An antibody Fv against HlyU

The starting design was an antibody Fv set against the bacterial transcriptional activator HlyU. Its heavy-chain loops lay across a pair of target helices and the loop joining them, while its light-chain loops reached the neighbouring strands.

Target sequence: MPYLKGAPMNLQEMEKNSAKAVVLLKAMANERRLQILCMLLDNELSVGELSSRLELSQSALSQHLAWLRRDGLVNTRKEAQTVFYTLSSTEVKAMIELLHRLYCQANQ

Starting design: VH: QVQLQQWGAGLLKPSETLSLTCAVYGGSLFSRRLSWIRQPPGKGLEWIGEILLGQKPLYNPSLKSRVTMSVDTSKNQFSLKVSSVTAADTAVYFCARTMKNKRAMGVWGKGTTVTVSS VL: QSVLTQPPSASGTPGQRVSISCSGSSSNIDSNDVWWYQQLPGTAPKLLIFHNNERPSGVPDRFSGSKSGTSASLAISGLRSEDEADYYCAALDSSTLAIVFGTGTKVTVL

This is the structural model for those sequences.
């Protein structure tokens, strides 16, 4: 079967890309994590700044940030005892910008 | 290139409300920290506060009771109000916006001189 | 309430090195990045240094920054007449979440 010998690269890429999209969508399907991602769009915030702005306990915020770190959606930078967060990927940025365009600009 | 243009009333009487506006050209209000800073004559810089759209503003604790910042997304503008002004509020007022992915204020308006008469 | 402390002035001749100190506390300089701004007479501040020692595009490499503990320093090597300006350090204060500026240093080129 000549078709089986070199499984189409498109099928493997579709499965890989779908899994990456699902990871992103699951992370965004939480109001607090979506708020975190929105605040980090083109910004850098410390844990203290995120906690204050979201009015979340440190333990609740830590759980959300751990999720985002594990999924590779955010990067960290440490300065002394302070941890700063930024968005890690262009896909997260593009999705947040789309949601902003659809839900925020016209109705805000 | 992102540019900030600012304006507002420059001469006030004591007890009036200072009101300044800053327009952002070539960029969005979203996803950036939008700040106001002032500089009294011959003195240093004082941070007034910042706003991140959709979030609670942060203000300098020494000014917090008198300061309100707001955003008009339809005009791509943000504003500052300082109530109950005195001569101590005489200063050049600057608007500023953070750099992409940085905490530092990289783009500044040219400043608006505000004088509160005695 | 808090300000970062800087010397009120500093001077040098063309070609020399001038250093400006900035003194803060554990809640600002020791915990957060230091930024430096140049303010030419009659103009808005311009960012010179961020992340303690990084320069934005267009800032000459003769400007450099450093920090140690609760203190930071800006160095201007190869001093030029165009460097005559006021210089301010700045940092986030973690206890207030406010930006605090230094008292400012006027650099004079002799």
């Amino acid at each position: 079967m000549p078709y089986l010998k070199g499984a189409p690269m498109n099928l493997q890429e579709m499965e890989k890309n779908s899994a990456k999209a699902v990871v992103l969508l699951k992370a965004m399907a939480n109001e607090r994590r979506l708020q975190i991602l929105c605040m980090l769009l083109d910004n850098e915030l410390s844990v203290g700044e995120l906690s204050s702005r979201l009015e979340l306990s440190q333990s609740a915020l830590s759980q959300h940030l751990a999720w985002l770190r594990r999924d590779g959606l955010v990067n960290t930078r440490k300065e002394a005892q302070t941890v700063f967060y930024t968005l890690s990927s262009t896909e997260v940025k593009a999705m947040i910008e789309l949601l902003h365009r659809l839900y925020c600009q016209a109705n805000q | 290139q992102v540019q900030l243009q600012q304006w507002g009333a420059g001469l006030l009487k004591p007890s009036e409300t200072l009101s300044l506006t800053c327009a952002v050209y070539g960029g969005s209000l979203f996803s950036r920290r939008l700040s106001w800073i002032r500089q009294p004559p011959g003195k240093g810089l004082e941070w007034i506060g910042e706003i991140l759209l959709g979030q609670k503003p942060l203000y300098n604790p020494s000014l917090k009771s008198r300061v309100t910042m707001s955003v008009d997304t339809s005009k791509n503008q943000f504003s500052l109000k300082v109530s109950s002004v005195t001569a101590a509020d005489t200063a050049v007022y600057f608007c500023a916006r953070t750099m992409k992915n940085k905490r530092a204020m990289g783009v500044w308006g040219k400043g608006t001189t505000v004088t509160v008469s005695s | 309430q808090s300000v970062l402390t800087q010397p009120p002035s500093a001077s040098g001749t063309p070609g020399q090195r001038v250093s400006i100190s900035c003194s803060g506390s554990s809640s600002n300089i020791d915990s957060n990045d230091v930024w430096w701004y140049q303010q030419l007479p009659g103009t808005a501040p311009k960012l010179l240094i961020f992340h303690n020692n990084e320069r934005p595009s267009g800032v000459p490499d003769r400007f450099s920054g450093s920090k140690s503990g609760t203190s930071a320093s800006l160095a201007i090597s190869g001093l030029r007449s165009e460097d005559e300006a006021d210089y301010y350090c700045a940092a986030l204060d973690s206890s207030t979440l406010a930006i605090v500026f230094g008292t400012g240093t006027k650099v004079t080129v002799l």

Structures and binding outcomes alike were computed predictions, and none was measured. Residues are numbered sequentially along each chain. Each trial made one change to the incumbent, the best design up to that point.

1. Heavy-chain Lys56 to His altered a CDR-H2 residue whose backbone hydrogen-bonded to target Arg53. The variant was predicted to bind far worse than the starting design and was dropped. It could not be placed reliably on the target. Histidine has the same backbone groups as lysine, so the original contact did not explain the loss.

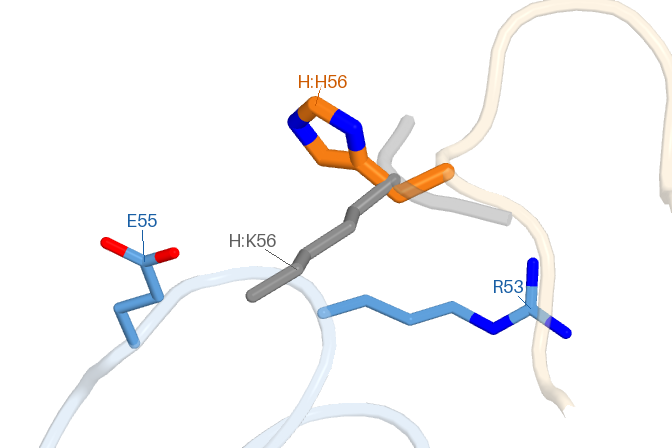
Heavy-chain Lys56 to His, with the old side chain in gray, the new one in orange, and target Arg53 and Glu55 in blue. Throughout, dashed lines are the polar contacts of just the one model drawn; the description keeps to bonds found in a majority of the models.

2. Heavy-chain Asn101 to Gly removed a CDR-H3 side chain that rested on target Asp42, where the two backbones also shared a hydrogen bond. Predicted binding was worse, and Asn101 stayed. No dependable pose emerged, but glycine may have left the loop too flexible to hold the backbone pairing.

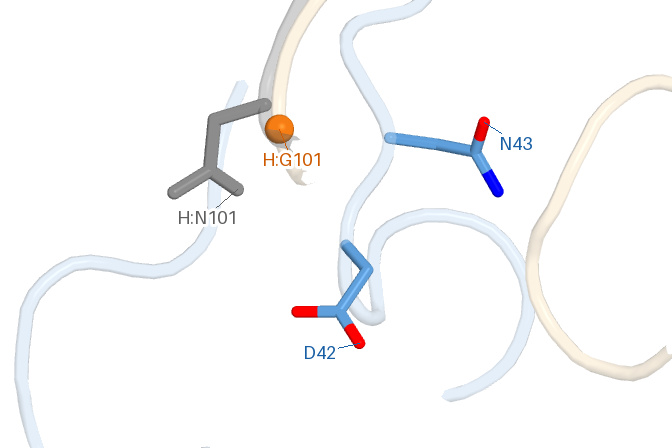
Heavy-chain Asn101 to Gly, beside target Asp42 and Asn43.

3. Heavy-chain Gln55 to Val replaced a CDR-H2 residue lying against target Met39. This design was predicted to bind better and became the incumbent. Valine touched both Met39 and target Arg53. A compact nonpolar group probably suited the methionine and the hydrocarbon stem of the arginine more than a flexible amide did.

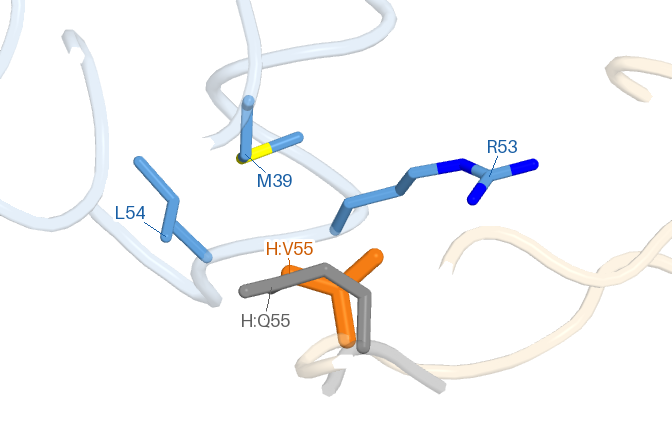
Heavy-chain Gln55 to Val, with target Met39, Arg53 and Leu54.

4. Light-chain Asp33 to Tyr changed a CDR-L1 residue that formed a salt bridge with target Arg77, close to the like charges of target Glu44 and Glu79. The variant was predicted to bind worse and was set aside. Tyrosine hydrogen-bonded to Glu44 and Arg77 and lay against them, Glu79 and target Phe84, and the heavy chain gained contacts too. The broader contact apparently did not make up for the lost salt bridge.

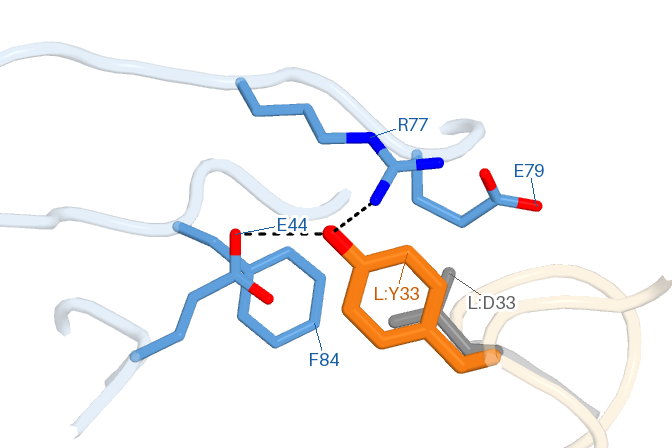
Light-chain Asp33 to Tyr, among target Glu44, Arg77, Glu79 and Phe84.

5. Heavy-chain Thr98 to Asn altered a CDR-H3 residue that only grazed target Asn43. Binding was predicted to be better, and the change was carried forward with Val55. Asparagine hydrogen-bonded to the backbone of target Asp42, probably because its amide reached farther than the threonine hydroxyl. Nearby, heavy-chain Ser31 gained a hydrogen bond to the backbone of target Cys38, and heavy-chain Arg33 gained one to Asn43.

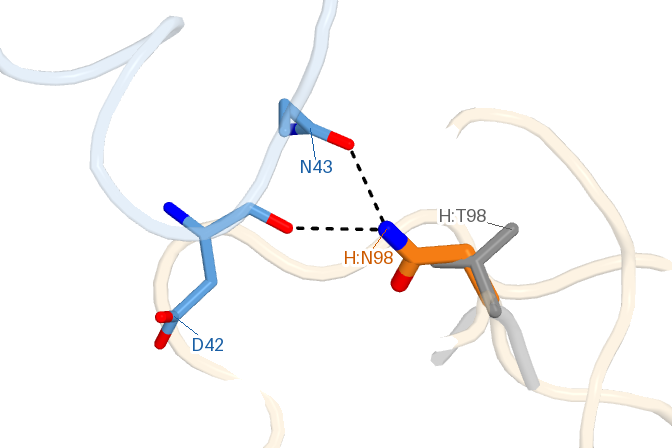
Heavy-chain Thr98 to Asn, next to target Asp42 and Asn43.

6. Light-chain His51 to Arg replaced a CDR-L2 residue that hydrogen-bonded to target Glu44 and Arg77 and leaned on the latter. Predicted binding was about the same, so the incumbent kept histidine. Arginine formed a salt bridge with Glu44 but brought its positive charge close to Arg77, and the attraction and repulsion may have cancelled.

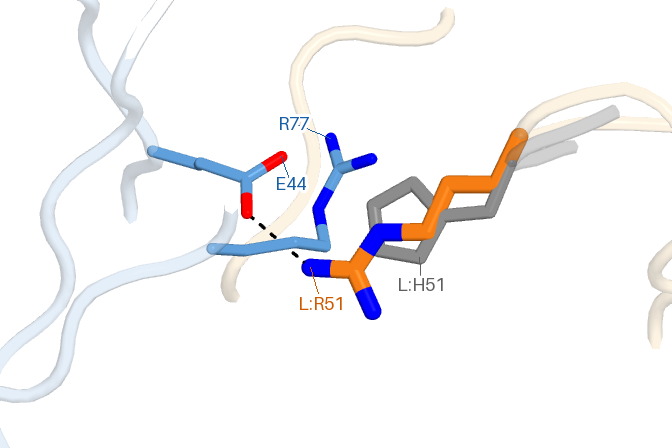
Light-chain His51 to Arg, with target Glu44 and Arg77.

7. Light-chain Leu97 to Asp changed a CDR-L3 residue that sat against target Glu49. The result was predicted to bind worse, and leucine was retained. Aspartate made no lasting contact with the target, although heavy-chain Phe30 now touched target Ile96. A short acidic side chain probably gave up useful packing and was unwelcome beside a glutamate.

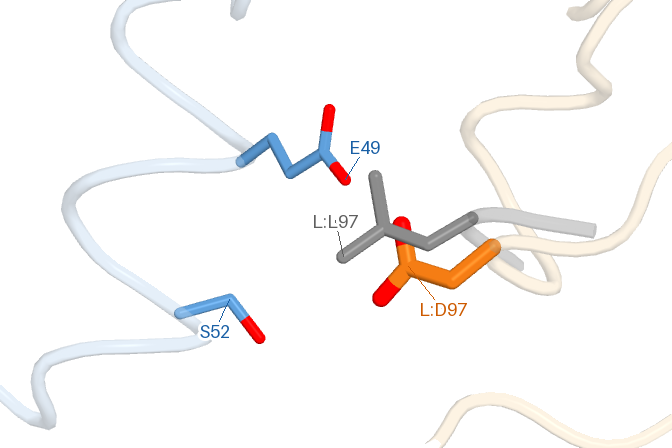
Light-chain Leu97 to Asp, near target Glu49 and Ser52.

8. Heavy-chain Val55 to Asp put a charge where valine had nestled against target Met39 and Arg53. This variant was predicted to bind far worse, leaving the incumbent in place. Its pose was too uncertain for contacts to be read. Burying a carboxylate against methionine plausibly cost more than any attraction to Arg53 could repay.

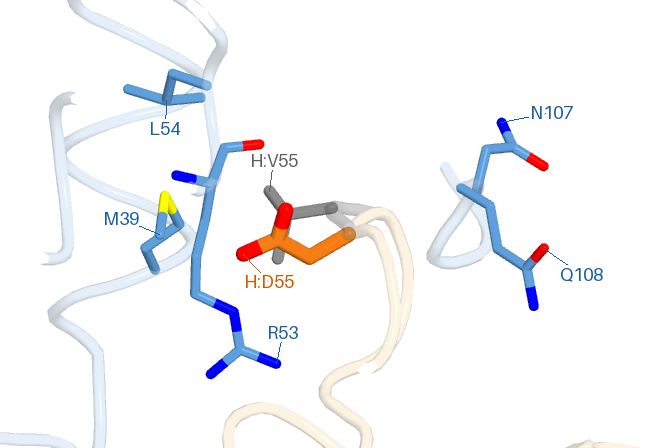
Heavy-chain Val55 to Asp, laid onto the incumbent's pose, with target Met39, Arg53 and Leu54.

9. Heavy-chain Ser31 to Val replaced a CDR-H1 residue that touched target Leu41 and hydrogen-bonded to the target backbone at Cys38, Leu41 and Asp42. The prediction was for worse binding, and serine stayed. Valine still touched Leu41, and its backbone bonded to target Asn43. Its side chain had no hydroxyl to offer the target backbone, however, which was the likely cost.

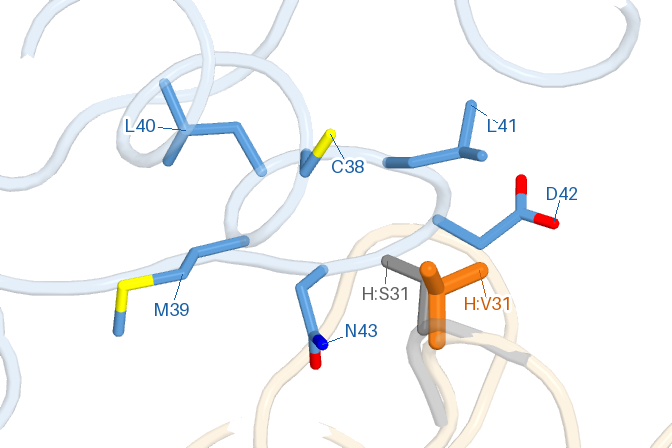
Heavy-chain Ser31 to Val, along the target stretch from Cys38 to Asn43.

10. Heavy-chain Phe30 to Leu shrank a CDR-H1 side chain that contacted target Leu41 and His100. The variant was predicted to bind about as well as the incumbent and was not adopted. Leucine merely brushed His100, which suggested that the aromatic ring's contacts contributed little in this design.

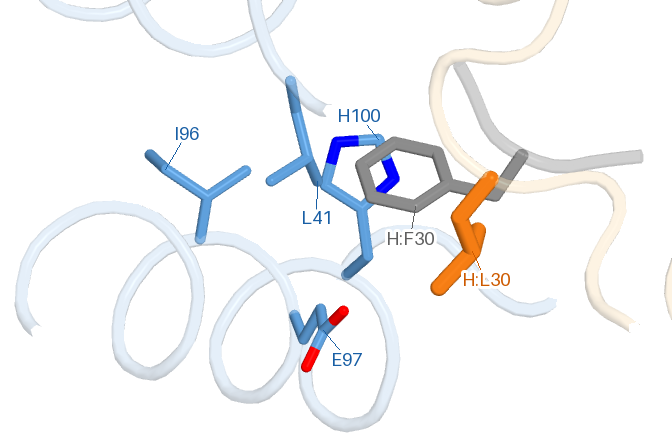
Heavy-chain Phe30 to Leu, with target Leu41, Ile96, Glu97 and His100.

11. Heavy-chain Arg33 to Leu changed a CDR-H1 residue that hydrogen-bonded to target Asn43 and the backbone of target Glu44. The arginine also formed a salt bridge with target Glu49 and lay near the like charge of target Arg53. The new design was predicted to bind far better and became the incumbent, retaining Val55 and Asn98. Leucine settled against Asn43 and target Leu45. Heavy-chain Lys56 gained a backbone-to-backbone hydrogen bond with Arg53 and contact with target Glu55, and heavy-chain Phe30 reached target Ile96. Meanwhile, heavy-chain Ser31 lost its hydrogen bond to target Leu41, and target Asp42 lost its salt bridge with heavy-chain Arg32 and its contact with heavy-chain Lys100. Nonpolar packing on Leu45 and relief of the repulsion from Arg53 probably outweighed the polar contacts surrendered.

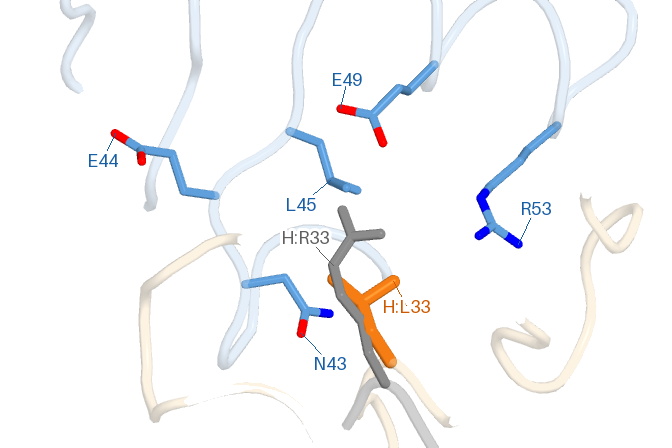
Heavy-chain Arg33 to Leu, among target Asn43, Glu44, Leu45, Glu49 and Arg53.

12. Light-chain Asp33 to Asn neutralised the residue that paired with target Arg77 near target Glu44 and Glu79. It was predicted to bind worse, so aspartate remained. Asparagine made a hydrogen bond to Arg77 in place of the salt bridge. Since its shape was nearly the same, and tyrosine had also fared worse, the negative charge itself seemed to matter despite the acidic neighbours.

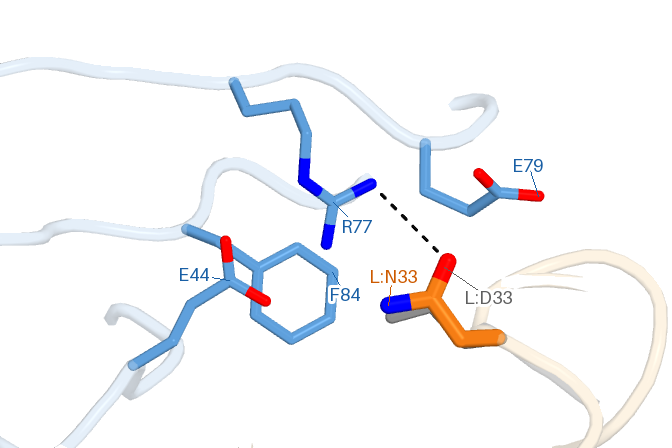
Light-chain Asp33 to Asn, with target Glu44, Arg77, Glu79 and Phe84.

13. Light-chain Leu97 to Met lengthened a side chain that by now rested on target Gly48. Predicted binding was essentially unchanged, and the incumbent stood. Methionine spread across target Gly48, Glu49 and Ser52, while heavy-chain Leu58 gained contact with Glu49 and light-chain Leu92 lost it. Either nonpolar residue apparently served here, where aspartate had not.

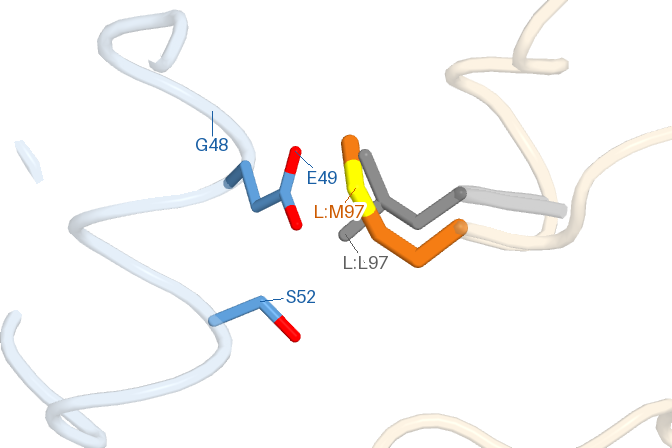
Light-chain Leu97 to Met, beside target Gly48, Glu49 and Ser52.

14. Heavy-chain Val55 to Ala trimmed the side chain touching target Met39 and Arg53. The two designs were predicted to bind about equally, and valine was kept. Alanine reached the same residues, and heavy-chain Lys56 gained a salt bridge with target Glu55. Taken with glutamine and aspartate, this suggested that being small and nonpolar mattered more than exact shape.

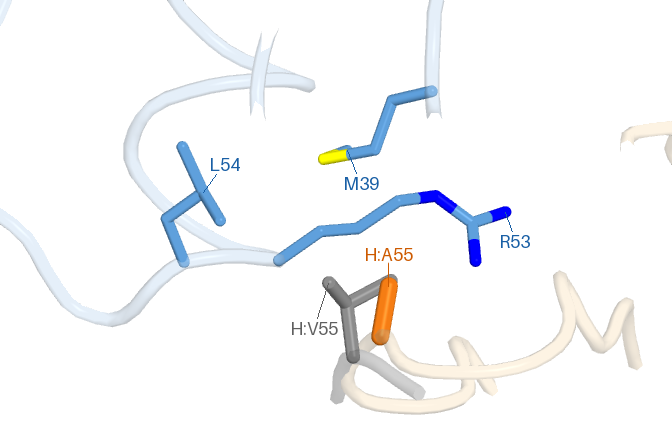
Heavy-chain Val55 to Ala, with target Met39, Arg53 and Leu54.

15. Light-chain Ser31 to Thr added a methyl group to a CDR-L1 residue whose backbone hydrogen-bonded to target Thr82. The variant was predicted to bind much as before and was not carried forward. Threonine kept the bond, as might be expected of a contact made through the backbone.

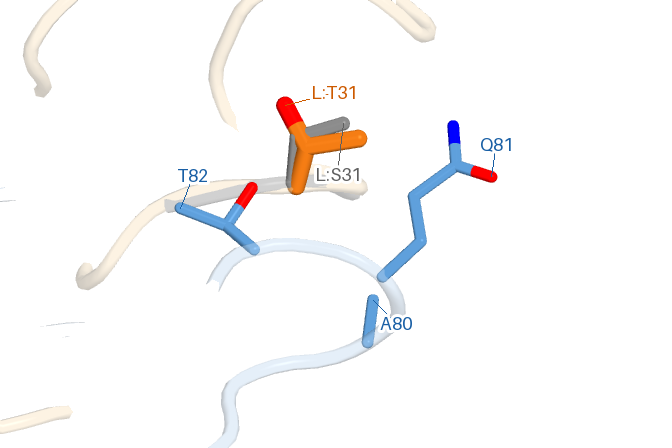
Light-chain Ser31 to Thr, near target Ala80, Gln81 and Thr82.

16. Light-chain Asn32 to Asp charged a CDR-L1 residue in only glancing contact with target Glu79, Thr82 and Phe84. Binding was predicted to be worse, and asparagine stayed. Aspartate made the same faint contacts, so these did not account for the result. Repulsion from Glu79 was one possibility.

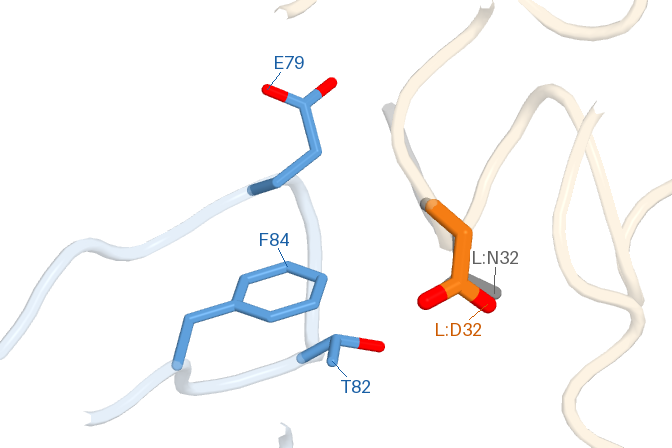
Light-chain Asn32 to Asp, with target Glu79, Thr82 and Phe84.

The best design overall was the incumbent from trial 11, which carried the heavy-chain changes Arg33 to Leu, Gln55 to Val and Thr98 to Asn. It was predicted to bind far better than the starting design, and its interface was modelled with confidence.

Final design: VH: QVQLQQWGAGLLKPSETLSLTCAVYGGSLFSRLLSWIRQPPGKGLEWIGEILLGVKPLYNPSLKSRVTMSVDTSKNQFSLKVSSVTAADTAVYFCARNMKNKRAMGVWGKGTTVTVSS VL: QSVLTQPPSASGTPGQRVSISCSGSSSNIDSNDVWWYQQLPGTAPKLLIFHNNERPSGVPDRFSGSKSGTSASLAISGLRSEDEADYYCAALDSSTLAIVFGTGTKVTVL

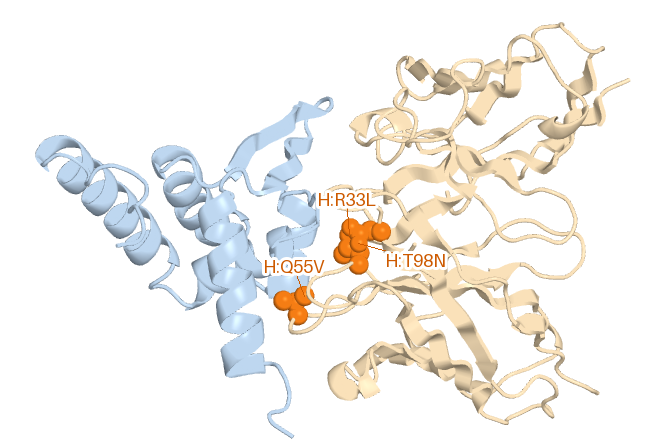
The whole final complex, with the target in pale blue, the binder in pale orange and the side chains that differ from the start as orange spheres.

On the heavy chain, the predictions favored leucine at position 33, against target Asn43 and Leu45, and a small nonpolar residue at 55, against target Met39 and Arg53. Along the target backbone from Cys38 to Asp42, they favored short hydrogen-bonding residues, namely heavy-chain Ser31, Asn98 and Asn101. They also favored keeping heavy-chain Lys56, although the reason was unclear.

On the light chain, they favored a negative charge at 33, facing target Arg77, neutral asparagine at 32 and a nonpolar side chain at 97. Heavy-chain position 30 and light-chain positions 31 and 51 tolerated the replacements tried.

The predictions argued against aspartate at heavy-chain 55 or light-chain 32 and 97, and against valine at heavy-chain 31, histidine at heavy-chain 56 or glycine at heavy-chain 101. Extra contacts alone were a poor guide: heavy-chain Arg33 and light-chain Tyr33 both engaged the target extensively, yet a smaller residue with suitable chemistry was predicted to bind better at each position.